Swapping side chains in a nanobody against UNC-89

The target is an Ig-like C2-type domain of the muscle M-line assembly protein UNC-89, from Caenorhabditis elegans.

Target sequence: PDFLQPVKPAVVTVGETAVLEGKISGKPKPSVKWYKNGEELKPSDRVKIENLDDGTQRLTVTNAKLDDMDEYRCEASNEFGDVWSDVTLT

Starting nanobody binder, numbered sequentially: QVQLQESGGGLVQAGGSLRLSCAASGRTDSIKASAWFRQTPGKEREFVAAINRGASMILYADSVKGRLTISRGNAKNTVSLQMNVLKPDDTAVYYCAALVYEGGEREWYWGQGTQVTVSS

Structure prediction before any mutation:
């Protein structure tokens, strides 16, 4: 798989919704996992994970707060390889 | 253990600018996020801004949005707070903080603080 668009950073105010979004391609269609501090991140009341048909990978965190300031990583994989994106845009 | 040292504080006139810096040392590869807080005497410490390790998320308190900017510094293991259009109400001790995740526990480390004084 490959990231056509790396995960883009979110800049938010406390209480707003943070959206981390990237776009992947790959054949066969890759499976996608999000990680928070190296542990797989699962959906919750505040956390929404979307894997759209066009390859868009979206992590949404509502009511952002200091506790959400962890290291996030999106990983895509299929039988031919792995690719991942930290949001490191310098 | 992580050690944090703030710098860049001082006296500035209202409307002026100041850039704070925080240098981390020790086990810096374990830092997951860095933040700035501030405190005036007699009040609780107030969150100002935070940036996670990958800079994928930057968080601001509403009271400072648009005037204060957190960023990664030019030097390795540094974080900066650019402070613009300063007001006397911004007078406080500014603390750098680092979030470390060790052994399944989240722990915040704090610097000693740097004084910012904004005169009218």
């Amino acid at each position: 798989p490959d990231f056509l668009q790396p995960v883009k950073p979110a800049v938010v105010t406390v209480g707003e919704t943070a959206v981390l979004e990237g776009k992947i391609s790959g054949k066969p269609k890759p499976s996608v996992k999000w990680y928070k501090n190296g542990e797989e991140l699962k959906p919750s009341d505040r956390v929404k994970i979307e894997n759209l048909d066009d390859g868009t990978q979206r992590l949404t965190v509502t009511n952002a707060k200091l506790d959400d300031m962890d290291e996030y990583r999106c990983e895509a994989s299929n039988e031919f390889g792995d690719v991942w994106s930290d949001v490191t845009l310098t | 253990q992580v050690q944090l040292q703030e710098s860049g504080g001082g006296l500035v006139q209202a409307g002026g600018s100041l850039r704070l810096s925080c240098a981390a040392s020790g086990r810096t590869d374990s830092i997951k996020a860095s933040a700035w807080f501030r405190q005036t005497p007699g009040k609780e410490r107030e969150f100002v801004a935070a940036i996670n390790r990958g800079a994928s998320m930057i968080l601001y308190a509403d009271s400072v949005k648009g005037r204060l900017t957190i960023s990664r510094g030019n030097a390795k293991n540094t974080v900066s707070l650019q402070m613009n259009v300063l007001k006397p109400d911004d007078t406080a001790v500014y603390y750098c903080a680092a979030l470390v995740y060790e052994g399944g526990e989240r722990e915040w480390y704090w610097g000693q603080g740097t004084q910012v004084t904004v005169s009218s």

Every structure and outcome here is a computational prediction, and none comes from an experiment.

The first variant changes the binder's Ser56 to Gly, Leu99 to Asp and Trp108 to Glu. Ser56, in CDR2, forms a backbone hydrogen bond with the target's Ala10 and rests on its Val87. Leu99 grazes the target, while Trp108 covers its Leu66. Given these swaps, the variant is expected to bind far less well than the starting design. No reliable binding pose emerges, perhaps because acidic side chains make poor partners for a hydrophobic surface.

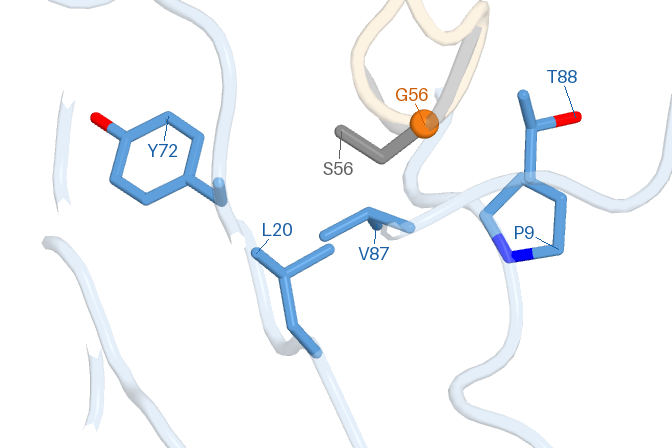
Ser56 to Gly near the target's Pro9, Tyr72 and Val87, with the old side chain gray, the new one orange and target residues blue. These views use one predicted model apiece and draw its polar contacts as dashes; a bond that most other predictions lack is treated as absent in the text.

Next come Ile58 to Met and Tyr101 to Asp. Ile58 pairs its backbone with the target's strand at Ala10 and Val12 and lies against Val11; Tyr101, in CDR3, brushes the target's Asn37. From what the model says, the pair likely enhances binding, and both swaps are kept. Met58 repeats the old contacts and Asp101 has no stable partner, but the backbones of binder Arg53 and Gly54 now hydrogen-bond to the target's Glu71. CDR2 may be better seated, though neither swap can be credited alone.

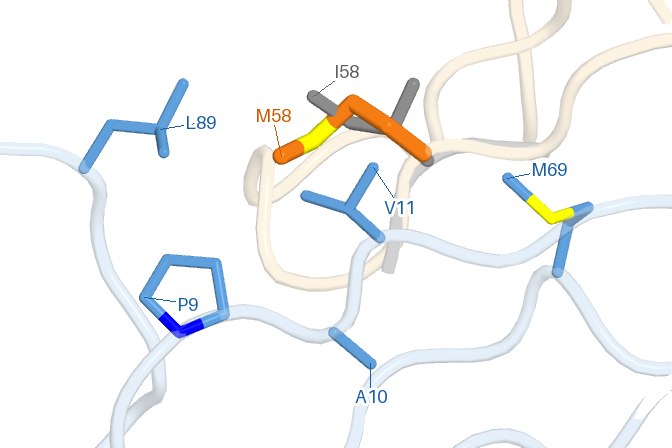
Ile58 to Met beside the target's Ala10 and Val11.

On this new best design, Ser56 to Phe is combined with Met57 to Leu. Ser56 still meets the target's Ala10 and Val87, and Met57 contacts its Asp68, Met69 and Tyr72. For binding, the combination is predicted to be harmful. Phe56 reaches the target's Pro9, Leu20 and Tyr72, and Leu57 settles on its Ala10 and Met69, but the new backbone bonds to Glu71 vanish. The loop may have to shift to fit the ring.

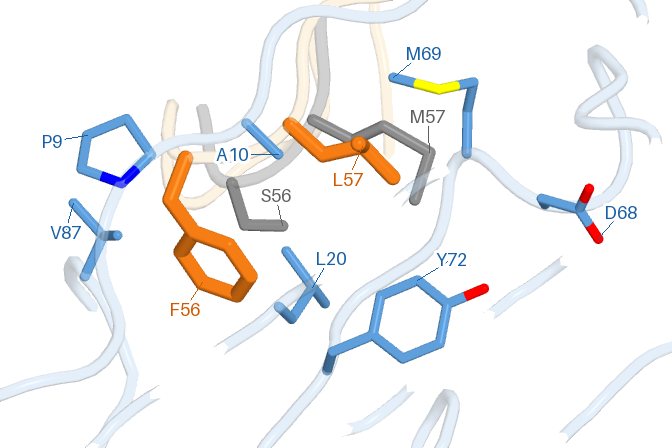
Ser56 to Phe and Met57 to Leu among the target's Pro9, Leu20, Met69 and Tyr72.

Another variant changes Ala55 to Gly, Ser56 to Thr and Met58 back to Ile. The old residues lie on the target's Leu89, Val87 and Val11, respectively. With these swaps, the binder's modelled hold loosens sharply, leaving no dependable pose. One possibility is that threonine, which branches close to the backbone, disturbs the pairing with the target's Ala10.

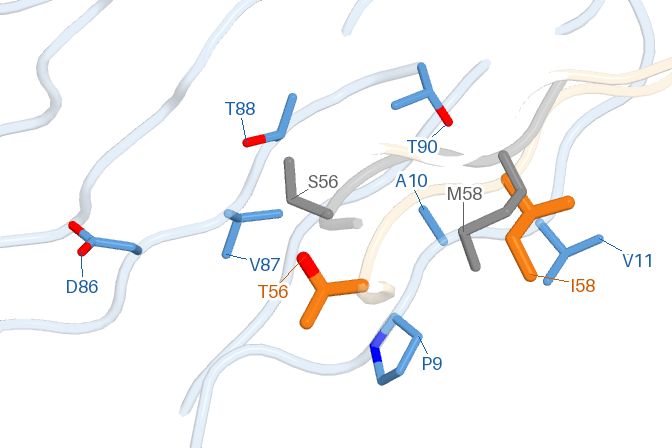
Ser56 to Thr and Met58 to Ile near the target's Ala10, Val11 and Val87.

Met58 to Ile is then paired with Lys32 to Ile. Met58 runs along the target's strand, while Lys32, in CDR1, only skims the target's Met69, Asp70 and Glu71. Given this pair, the variant is expected to roughly equal the best design so far, and it is not adopted. Ile32 remains peripheral and Ile58 preserves the strand contacts, suggesting that either side chain can support the pairing at 58.

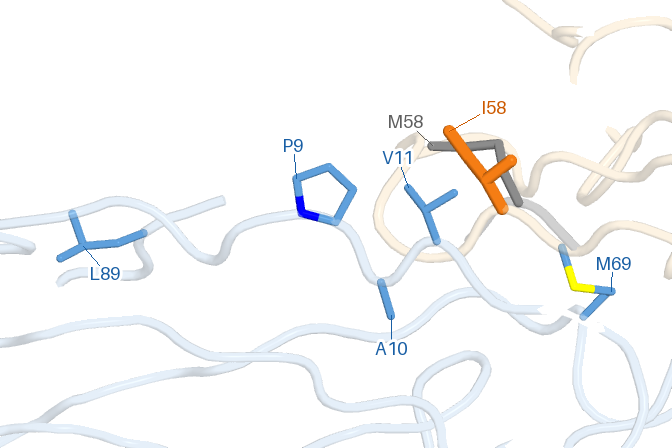
Met58 to Ile beside the target's Ala10 and Val11.

The next swaps are Arg53 to Ser and Ser56 to Phe. Arg53 bonds through its backbone to the target's Glu71, and Ser56 to its Ala10. From what the model says, they likely diminish binding. Phe56 lies on the target's Pro9 and Asp86 without settling against Leu20 or Tyr72, and binder residues 53 and 54 lose their bonds to Glu71. Binder Lys32 gains a salt bridge there, but the ring may again be awkwardly seated.

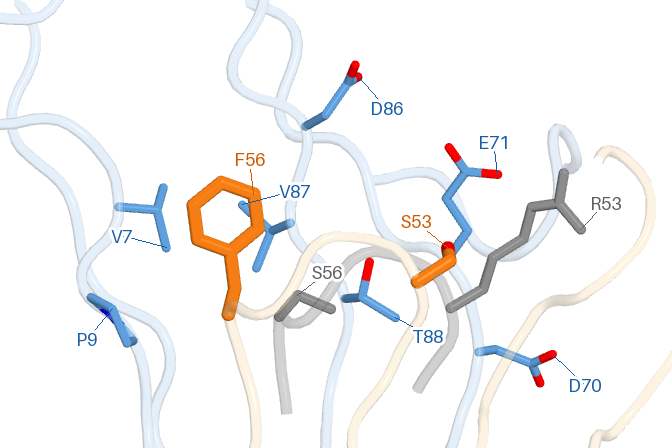
Ser56 to Phe and Arg53 to Ser near the target's Pro9, Glu71 and Asp86.

Ser56 to Phe is also tried with Ala50 to Leu and Leu59 to Ser. Besides Ser56's contacts with the target's Ala10 and Val87, this involves Ala50, which grazes its Leu66 and Met69, and Leu59, which nestles among its Val12, Val14, Ala64, Lys65, Leu66 and Met69. The predicted effect on binding is very harmful, and no convincing pose is found. A small polar serine probably leaves that largely hydrophobic hollow unfilled, while Leu50 may crowd its edge.

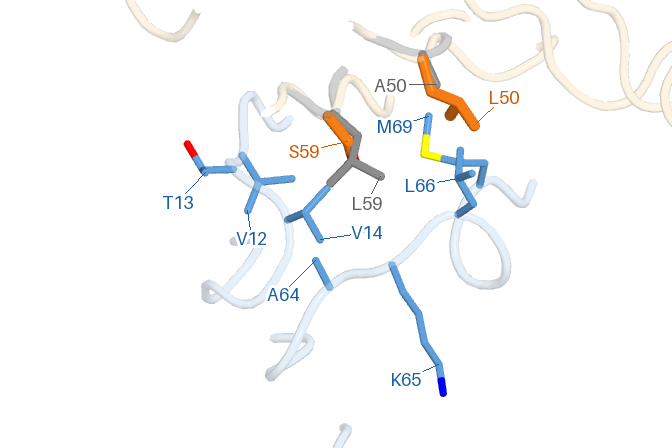
Leu59 to Ser and Ala50 to Leu, laid onto the earlier design's pose, near the target's Val12, Val14, Leu66 and Met69.

Now Ala55 to Gly joins Ser56 to Phe and Met57 to Leu. The old residues contact the target's Leu89, Val87 and Met69, respectively, among others. With these swaps, the modelled hold tightens, and all three are carried forward. Phe56 lies against the target's Pro9, Leu20, Glu71, Tyr72 and Val87, Leu57 meets its Ala10 and Met69, and the backbone bonds to Glu71 survive. Only Gly55 separates this variant from the earlier Phe56 and Leu57 pair, so it makes the difference here, probably by giving the loop freedom to seat the ring.

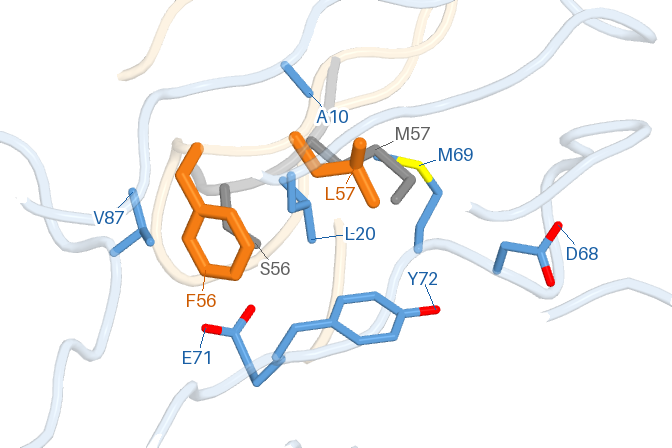
Ser56 to Phe and Met57 to Leu among the target's Leu20, Met69, Glu71 and Tyr72.

From there, a variant changes Arg53 to Asn and Phe56 to Met. Arg53 leans on the target's Glu71, and Phe56 occupies the pocket by its Leu20 and Tyr72. Given these swaps, binding is expected to fall short of the best design so far. Asn53 keeps only the backbone bond, and Met56 lies on the target's Lys8, Pro9 and Val87. A slender chain seems to fill the pocket less well than a ring.

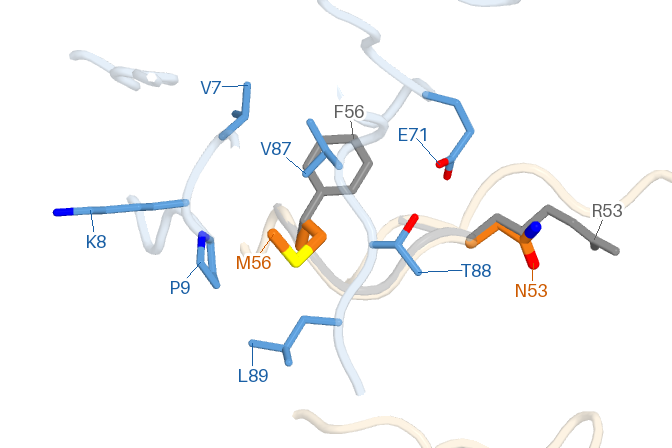
Phe56 to Met and Arg53 to Asn near the target's Lys8, Pro9, Glu71 and Val87.

Ala50 to Leu returns, this time with Gly54 to Gln. Ala50 now sits against the target's Met69, and Gly54's backbone bonds to its Glu71. From what the model says, binding likely diminishes greatly, with no trustworthy pose. Both swaps add bulk where space may be scarce, and the loop may need glycine's flexibility at 54.

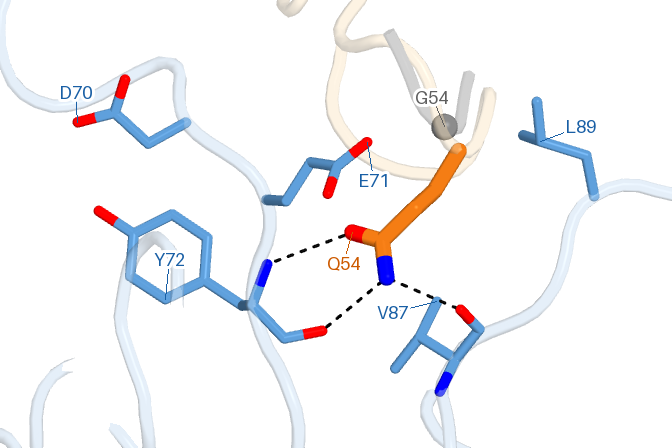
Gly54 to Gln near the target's Asp70, Glu71 and Tyr72.

The following variant carries Ala33 to Leu, Arg53 to Leu and Leu59 to Ile. Ala33 brushes the target's Met69, Arg53 contacts its Glu71, and Leu59 fills the hollow by its Val12 and Val14. For binding, the set is predicted to be severely harmful, and the model cannot place the binder reliably. Isoleucine's different branching may fit the hollow poorly, though either new leucine could also be responsible.

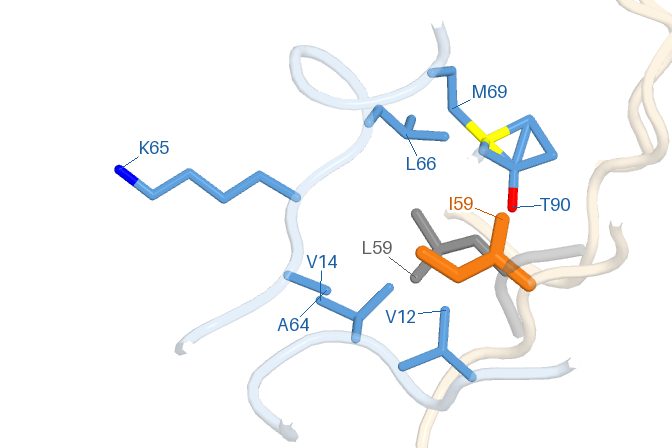
Leu59 to Ile among the target's Val12, Val14, Leu66 and Met69.

Next are Ala50 to Asp, Ile51 to Leu and Phe56 to Ile. Ala50 rests on the target's Met69, Ile51 just reaches it, and Phe56 meets the target's Leu20 and Tyr72. With these swaps, the predicted hold loosens drastically and the pose becomes uncertain. Burying a charge against methionine is probably costly, as is giving up the ring.

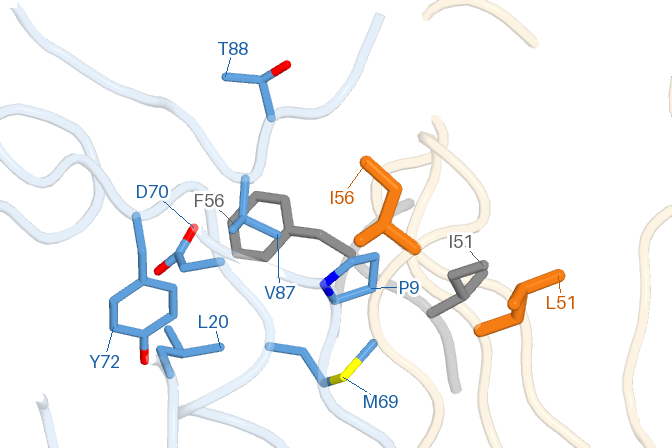
Phe56 to Ile and Ile51 to Leu near the target's Leu20, Met69 and Tyr72.

Another combination is Phe56 to Ser, Met58 to Ile and Asp101 to Ser. Phe56 fills its pocket, Met58 lies on the target's Val11, and Asp101 has no lasting contact. Given these swaps, the variant is expected to bind less well than the best design so far. Ile58 keeps the strand contacts and Ser101 hydrogen-bonds to the target's Asn37, but Ser56 retains only its backbone bond. The emptied pocket is the likeliest cause.

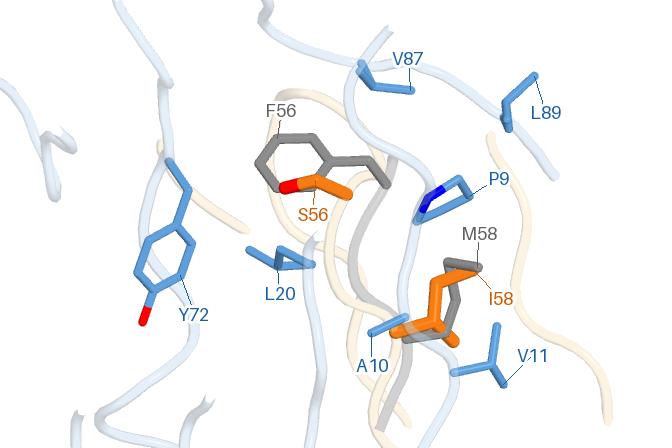
Phe56 to Ser and Met58 to Ile near the target's Val11, Leu20 and Tyr72.

A further variant makes Ile51 to Thr, Phe56 to His and Leu59 to Pro. Ile51 skims the target's Met69, while Phe56 and Leu59 occupy hydrophobic sites on either side of the strand pairing. From what the model says, binding likely drops steeply, and no credible pose remains. Proline may distort the paired backbone, and histidine is a more polar ring than phenylalanine.

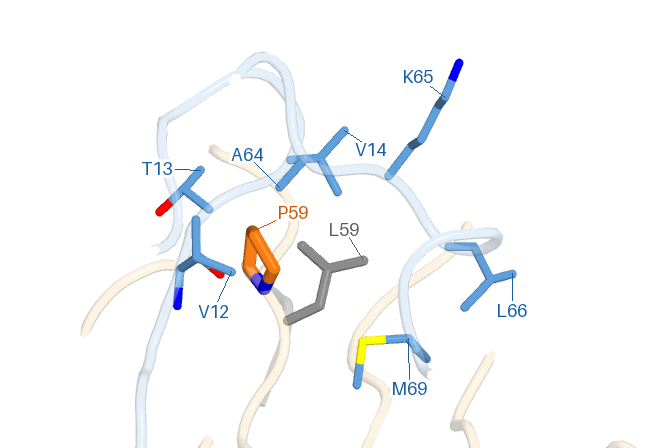
Leu59 to Pro, laid onto the earlier design's pose, near the target's Val12, Thr13 and Val14.

Ile51 to Tyr is then tried with Leu59 to Ile. Ile51 has only its glancing contact with the target's Met69, whereas Leu59 is surrounded by target residues. The pair is predicted to be very harmful to binding, again without a reliable pose. This fits a need for leucine's shape at 59, although a bulky Tyr51 could disrupt the nanobody's own packing.

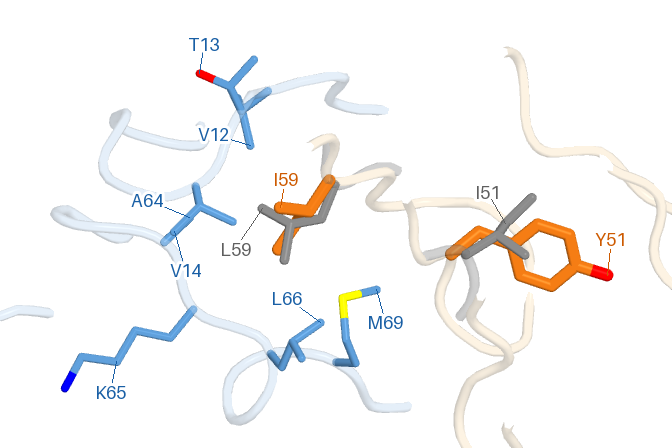
Leu59 to Ile and Ile51 to Tyr near the target's Val12, Val14 and Met69.

The next pair is Met58 to Phe and Arg106 to Asp. Met58 touches the target's Val11, and Arg106, in CDR3, forms a salt bridge with its Asp70. With these swaps, the computed hold loosens greatly. Phe58 preserves the strand contacts, but Asp106 finds no stable partner. The charge reversal is the likelier cause, since it trades attraction for possible repulsion at an acidic patch.

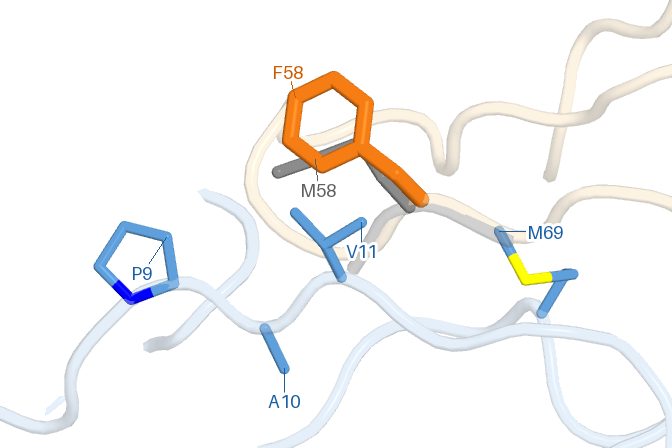
Met58 to Phe beside the target's Ala10 and Val11.

Arg53 to Ser now accompanies Leu99 to Asn and Glu105 to Ile. Arg53 contacts the target's Glu71, while neither CDR3 residue touches the target consistently. Given these swaps, the variant is expected to surpass the best design so far, and all three are kept. Ser53 only grazes the target, Asn99 and Ile105 stay clear, and CDR2 loses its hydrogen bonds to Glu71. Binder Lys32 instead forms a salt bridge with Glu71 and a hydrogen bond with the target's Asn37. Similar bridges appeared in weaker variants, so contacts alone do not explain the gain.

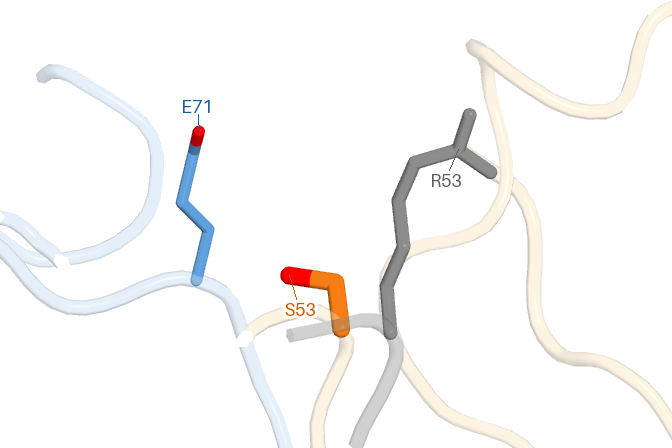
Arg53 to Ser beside the target's Glu71.

This is the best design overall, predicted to bind far better than the start. It carries Ser53, Gly55, Phe56, Leu57, Met58, Asn99, Asp101 and Ile105.

Final sequence: QVQLQESGGGLVQAGGSLRLSCAASGRTDSIKASAWFRQTPGKEREFVAAINSGGFLMLYADSVKGRLTISRGNAKNTVSLQMNVLKPDDTAVYYCAANVDEGGIREWYWGQGTQVTVSS

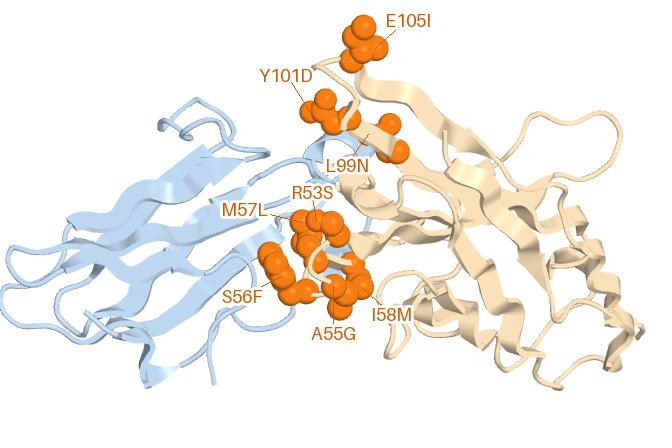
The final complex, with the target pale blue, the binder pale orange and side chains that differ from the start as orange spheres.

For this target, the predictions favor a binder whose residues 56, 58 and 60 pair their backbones with the target's Ala10, Val12 and Val14, with methionine or isoleucine at 58. On one side, they favor leucine at 59 in the hollow by the target's Val12, Val14, Leu66 and Met69. On the other, they favor phenylalanine at 56 against its Leu20 and Tyr72, provided glycine sits at 55. Binder Ala33, Ala50 and Leu57 cover the target's Met69, while Phe47 and Trp108 cover its Leu66. Positive side chains at 32 and 106 complement the target's Glu71 and Asp70.

The predictions argue against bulk or charge at binder position 50, replacing Leu59, removing the ring at 56 once it is seated, and acidic residues at 106 or 108. Each of these was tried only alongside other swaps, so the individual penalties remain inferences.